Tuning a nanobody against an S4 domain protein

The target is an RNA-binding S4 domain-containing protein from the bacterium Sphingobium. The site is a patch of beta strands, together with a neighboring loop and the protein's C-terminal tail.

Target sequence: MADSAPAGNHGPSLRIDKFLWFARLAKSRSMAQKMAEDGHIRLNGRRIERAHSPVRAGDLITFPHPSGVRVVRVVQLPGRRGPAPEAQTCYEELKLGN

Starting nanobody: ELQLVESGGGLVQAGGSLTVSCAASGRTSDIIAMAWSRQAPGKERELVAGIDAGGGTFYADTVKGRFTISRDNAKNTLYLQMNSLKPEDTAMYYCAAVDWSRSRGPILEPYWGQGTQVTVSG

A model of the two together, with the target as the first chain:
Amino acid sequence: MADSAPAGNHGPSLRIDKFLWFARLAKSRSMAQKMAEDGHIRLNGRRIERAHSPVRAGDLITFPHPSGVRVVRVVQLPGRRGPAPEAQTCYEELKLGN
Amino acid sequence: ELQLVESGGGLVQAGGSLTVSCAASGRTSDIIAMAWSRQAPGKERELVAGIDAGGGTFYADTVKGRFTISRDNAKNTLYLQMNSLKPEDTAMYYCAAVDWSRSRGPILEPYWGQGTQVTVSG
């Protein structure tokens, strides 16, 4: 059974490395961890340096991609790395480039 | 409905500086992010720099250290200060803004301005 809520915070959260992995925004969990630990990710405008930084619905995540920088808004937190259509329901992406 | 008008483009010599501006009008209170993108002839549009509602900034690697994005919330105006300009910075510069109403399933579709031309010679 899923936990009810994280202690000391507003509503449910997911580690950013798991979010990126589950939402298919990173090809591997270790890649997501490296991006976070190298300071390449911004969460609501703040640079994060820890792979366990909490992500919640409504958050804005900015991260690197070979085609530039990707910006996504979290719609819901995935519970697993499911098929691509499921993963896509978890975020909305700003199309700032091609 | 949100409208974006860029200005400040022009011709500048390599090594020079230029500021481009983007005035936002209409429904500006729900903007969650604004950005500058550019498109050079024969190339795809690429992100240059962005700023979110919390003031966090992000930059393309090709402009880090040379370009600074900023926003005047009172005037709803986005700026891009471009220093140490190079000929490869020559492009049409477009302002983008997005609010939550632009949600289209997996896509947040930005509003785009018409662009302002920056040409770096030399």

Every structure and outcome here is a computed prediction, and none is a measurement. Residues are numbered sequentially along each chain, without an antibody numbering scheme.

In the starting model, the nanobody's CDR3 loop runs alongside target residues E92 to K95, its framework holds the target's tail at L96 and N98, and CDR2 reaches across to target G45, L60, T62, V69 and V71. Each mutant is made from the current lead, the best design so far, and compared with it.

What does I32E/P106K do to the starting design? It makes a far poorer predicted binder. I32 in CDR1 only grazes target L60, while P106 in CDR3 forms a backbone hydrogen bond with target E93. With both positions charged, the model cannot place the nanobody reliably, and either change could be responsible.

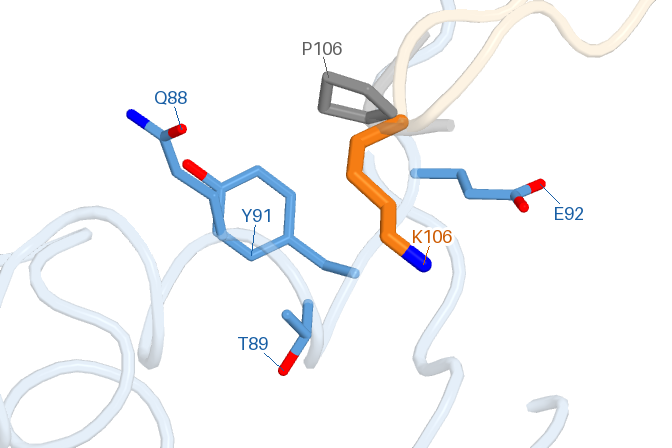
P106K beside target Q88, T89, Y91 and E92, with the old side chain in gray, the new one in orange and target residues in blue. These views use one predicted model apiece and draw its polar contacts as dashes; the description keeps to bonds found in a majority of the models.

How does L108K, in CDR3, fare? This mutant is a poorer predicted binder. The leucine rests against target E92 and L94 and pairs its backbone with E93, whereas the lysine version has no dependable pose. Lysine might seem a good partner for a glutamate, but its charge is probably costly to bury beside the target's L94.

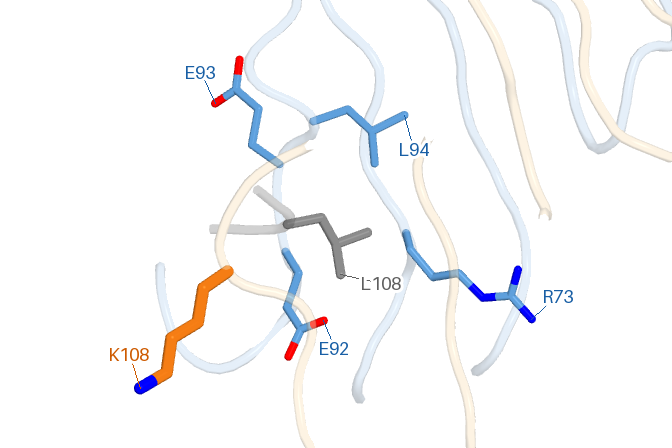
L108K laid onto the earlier design's pose, with target R73, E92, E93 and L94.

What about F58L in CDR2? It is a poorer predicted binder. The phenylalanine ring covers target T62, V69 and V71, and with leucine the docking becomes uncertain. Leucine is still hydrophobic, so the ring's breadth and flat shape may be what this patch needs.

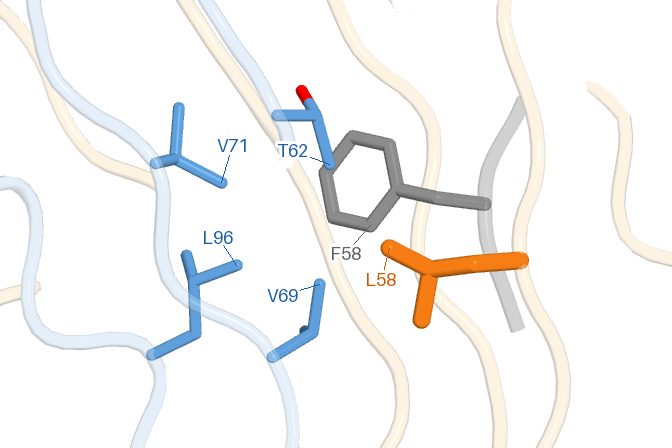
F58L with target T62, V69, V71 and L96.

Does P110E, late in CDR3, help or hurt? The result is a far poorer predicted binder. The proline sits against target K95, and although glutamate could in principle form a salt bridge there, no convincing complex emerges. Proline restricts the backbone, so it may be holding the loop in shape.

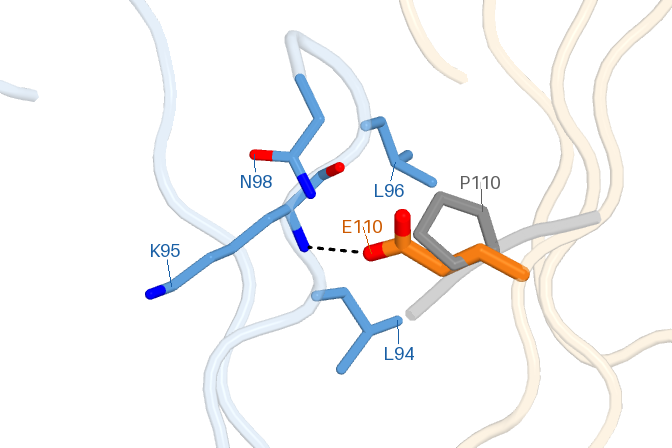
P110E with target L94, K95, L96 and N98.

What happens with L108F? Phenylalanine gives a poorer predicted binder. The leucine's fit against target E92 and L94 gives way to an unresolved binding mode, which suggests that being hydrophobic is not enough at this position.

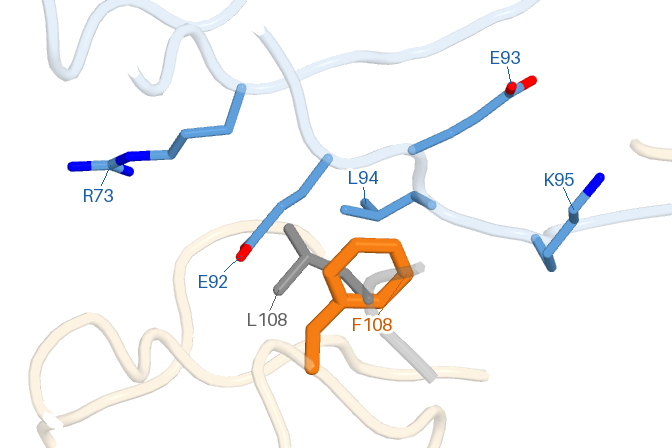
L108F overlaid on the earlier design's pose, with target R73 and E92 to K95.

How do the paired CDR3 changes S103R/P106G compare? They make a better predicted binder, which becomes the current lead. Where serine offers target E92 a hydrogen bond, arginine lies against it and forms a salt bridge. Glycine keeps the backbone bond that proline makes with target E93. The charge pair is an appealing explanation, but glycine's flexibility could also contribute, and this mutant cannot separate the two.

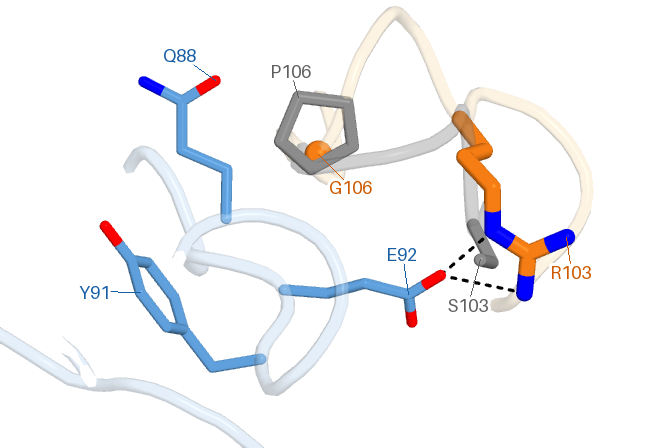
S103R/P106G with target Q88, Y91 and E92.

What does L108F do on this new background? Here it is a far poorer predicted binder. In the current lead, L108 still touches target E92 and L94, and its backbone now bonds with target K95 as well as E93. The phenylalanine mutant cannot be positioned with confidence, perhaps because a rigid ring fits awkwardly between closely paired chains.

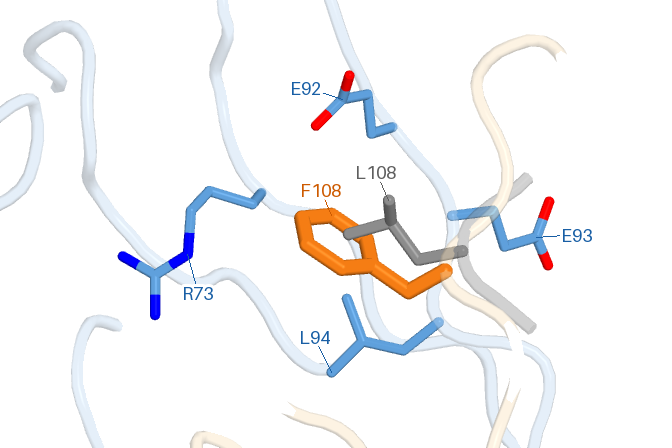
L108F with target R73, E92, E93 and L94.

And L108Q? Glutamine also yields a far poorer predicted binder, with no trustworthy pose. It is close to leucine in size, but its polar amide is probably a weak substitute for a hydrocarbon against target L94 and the stem of E92.

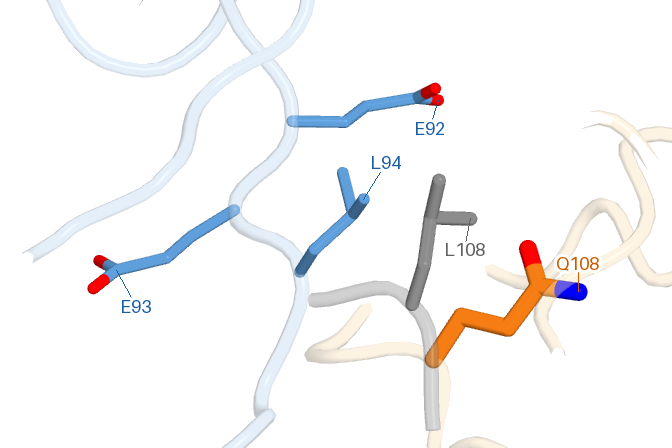
L108Q placed on the earlier design's pose, with target E92, E93 and L94.

What comes of G56S in CDR2? The mutant is a poorer predicted binder. Glycine just brushes target N44 and G45, while serine presses against N44 and hydrogen bonds to its backbone. These added contacts do not explain the decline. Possibly the CDR2 turn prefers a backbone shape that glycine adopts more easily.

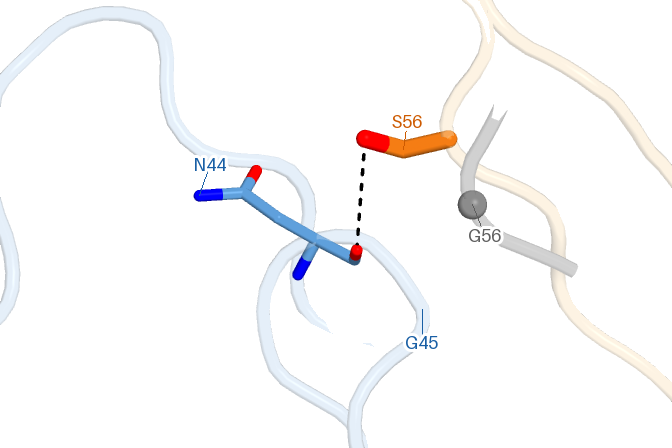
G56S with target N44 and G45.

Where does W100Y/P110V, a double change in CDR3, rank? It is a far poorer predicted binder. In the current lead, W100 leans on target R73 and P110 on target K95. The replacements remain aromatic and nonpolar respectively, yet the model finds no clear way to dock them, and neither can be blamed alone.

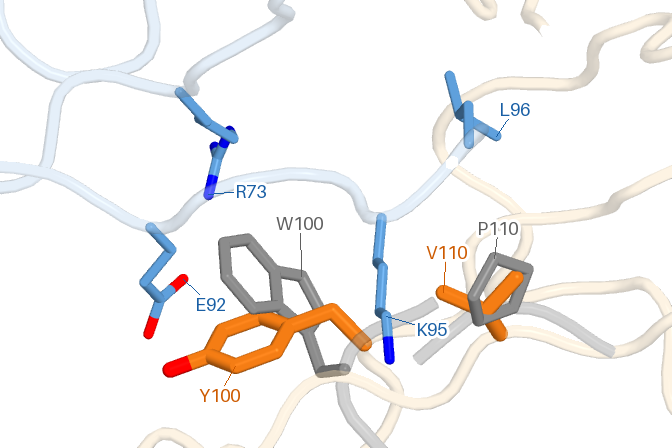
W100Y/P110V laid onto the earlier design's pose, with target R73, E92, K95 and L96.

What about P110L on its own? It too makes a far poorer predicted binder. Leucine could supply nonpolar surface to target K95 much as proline does, but the complex is no longer well defined. That supports the idea that the proline ring has a structural role.

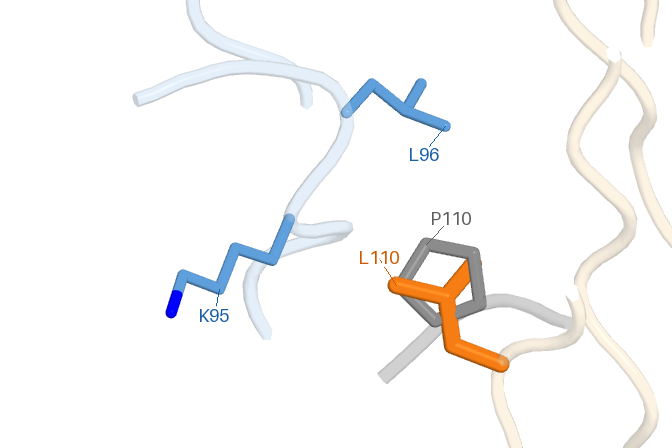
P110L overlaid on the earlier design's pose, with target K95 and L96.

How does L108Y do? Tyrosine gives a poorer predicted binder. It retains leucine's packing and backbone bonds, reaches target R73 and adds a hydrogen bond to target E92. Elsewhere, nanobody V98 gains contact with target L96, but nanobody R45 loses its backbone bond to target N98. Making room for the ring may shift the grip on the tail.

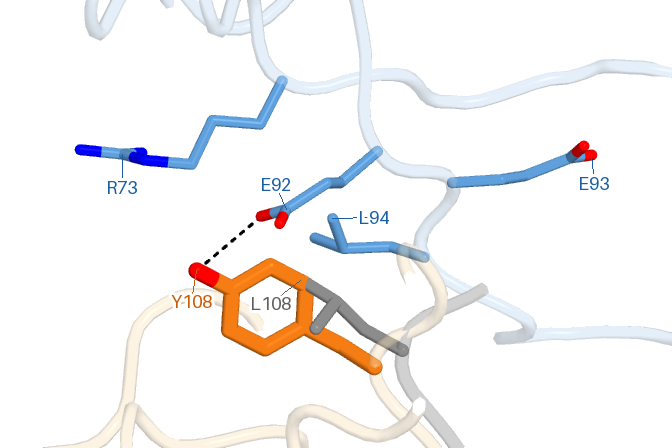
L108Y with target R73, E92, E93 and L94.

What is the effect of W100N? This is a better predicted binder, and the change is carried forward. Tryptophan's packing against target R73 is replaced by a hydrogen bond from asparagine. A small polar partner may suit the arginine's charged end better than a bulky ring does.

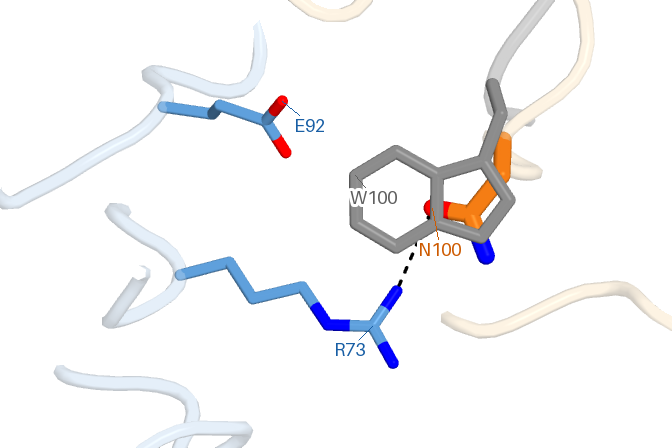
W100N with target R73 and E92.

Does L108I move things up or down? Down: it is a poorer predicted binder. Isoleucine keeps the backbone bonds to target E93 and K95 and the contact with E92, but no longer packs against L94. The two side chains are isomers, so the position of the branch appears to matter.

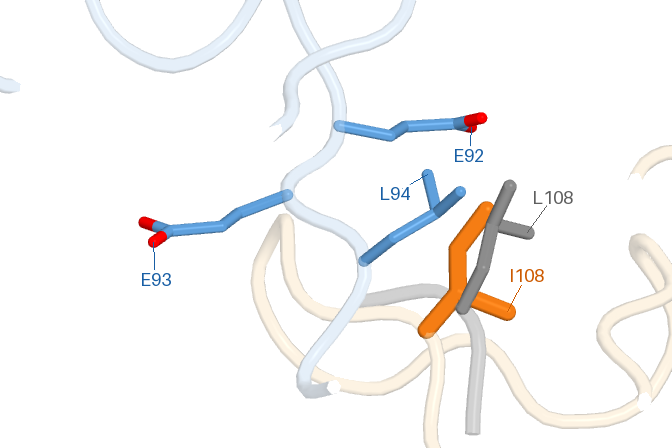
L108I with target E92, E93 and L94.

What follows from G106R/P110Y? The pair produces a far poorer predicted binder. G106 pairs with the backbone of target E93 and P110 touches target K95, but with the larger residues no reliable arrangement is found. The result matches the other mutants lacking P110, though the arginine may share the blame.

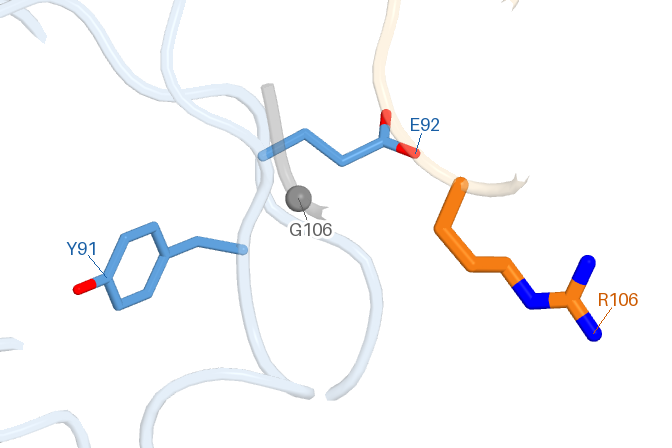
G106R placed on the earlier design's pose, with target Y91 and E92.

How about V98L, near the start of CDR3? It is a far poorer predicted binder. Valine nestles against target L94, and the leucine mutant's placement is uncertain. There may be too little room here for even one extra carbon.

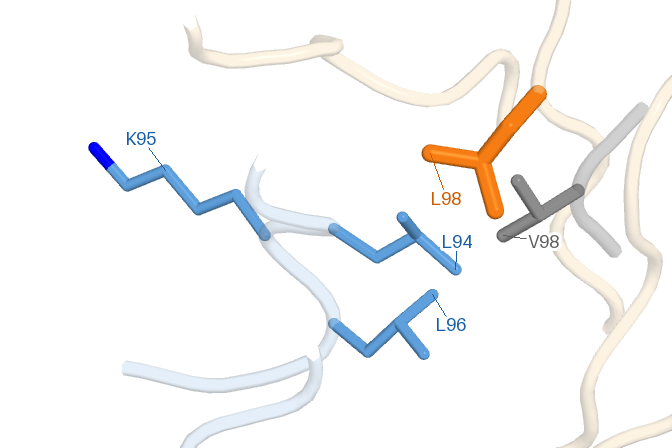
V98L with target L94, K95 and L96.

What does D52L do in CDR2? It gives a better predicted binder and joins the current lead. Aspartate hydrogen bonds to the backbone of target G45, whereas leucine gives up that bond and packs against target N44 and L60. Covering L60 with a nonpolar side chain is plausibly worth more than a bond that requires partly burying a charge.

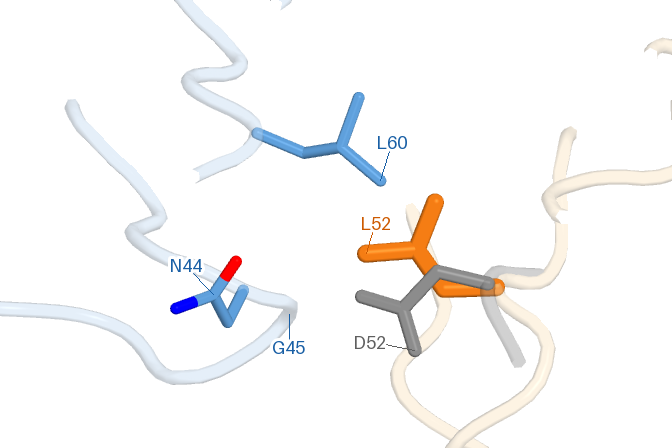
D52L with target N44, G45 and L60.

How does I32R/I107Y, spanning CDR1 and CDR3, turn out? The mutant is a far poorer predicted binder. Tyrosine extends I107's contact with target K95 to include E93. However, where I32 only skims target L60 and R73, arginine puts a positive charge close to R73, and nanobody N100 loses its hydrogen bond to that residue. Repulsion is a likely cause, although the tyrosine is not tested alone.

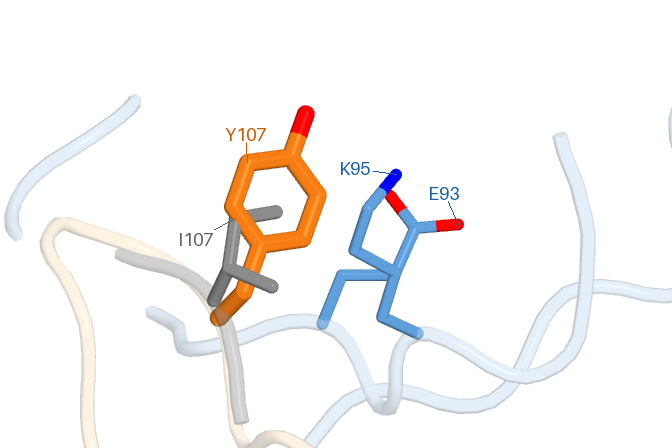
I107Y with target E93 and K95.

And G56N? Asparagine makes a poorer predicted binder. In place of glycine's faint contact with target G45, it packs against that residue and bonds to the backbone of target N44. As with serine, the contacts do not account for the result, which again hints that the turn prefers glycine.

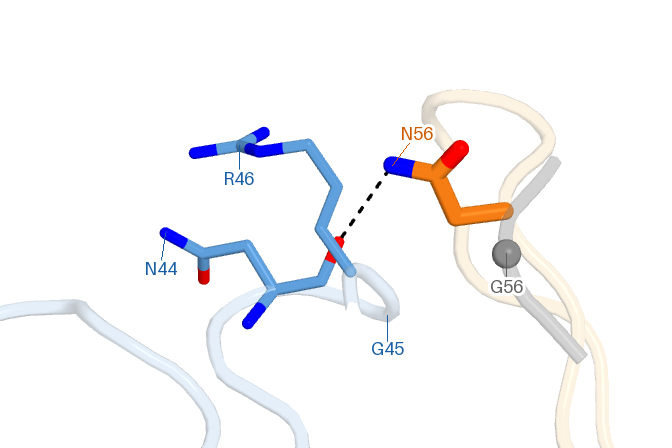
G56N with target N44, G45 and R46.

The best design of the series carries D52L/W100N/S103R/P106G. It is a far better predicted binder than the start, with a confidently modeled interface.

Final nanobody: ELQLVESGGGLVQAGGSLTVSCAASGRTSDIIAMAWSRQAPGKERELVAGILAGGGTFYADTVKGRFTISRDNAKNTLYLQMNSLKPEDTAMYYCAAVDNSRRRGGILEPYWGQGTQVTVSG

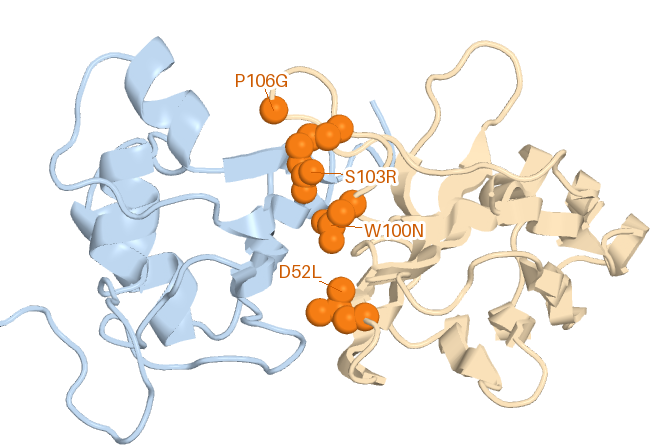
The final complex, with the target in pale blue, the nanobody in pale orange and the side chains that differ from the start as orange spheres.

The predictions favor a binder that pairs its backbone with the target's C-terminal stretch and fits closely around it. Nanobody G106 and L108 supply the backbone bonds to target E93 and K95, V98 and L108 meet target L94, and I107 and P110 lie against target K95. Framework residues A35, S37, L47 and W112 surround target L96, though no mutant tests them.

Around that core, the models prefer polar partners for the target's charges: asparagine at 100 for target R73, and arginine at 103 for target E92, the latter tested only alongside glycine at 106. In CDR2 they prefer nonpolar cover, with leucine at 52 over target L60 and phenylalanine at 58 over target T62 and V71.

The predictions argue against replacing L108 or P110, enlarging V98, shrinking F58 or adding a side chain at G56, and probably against a positive charge at 32 near target R73. They also favor fit over extra hydrogen bonds, since mutants that gain one at 56 or 108 are still poorer predicted binders.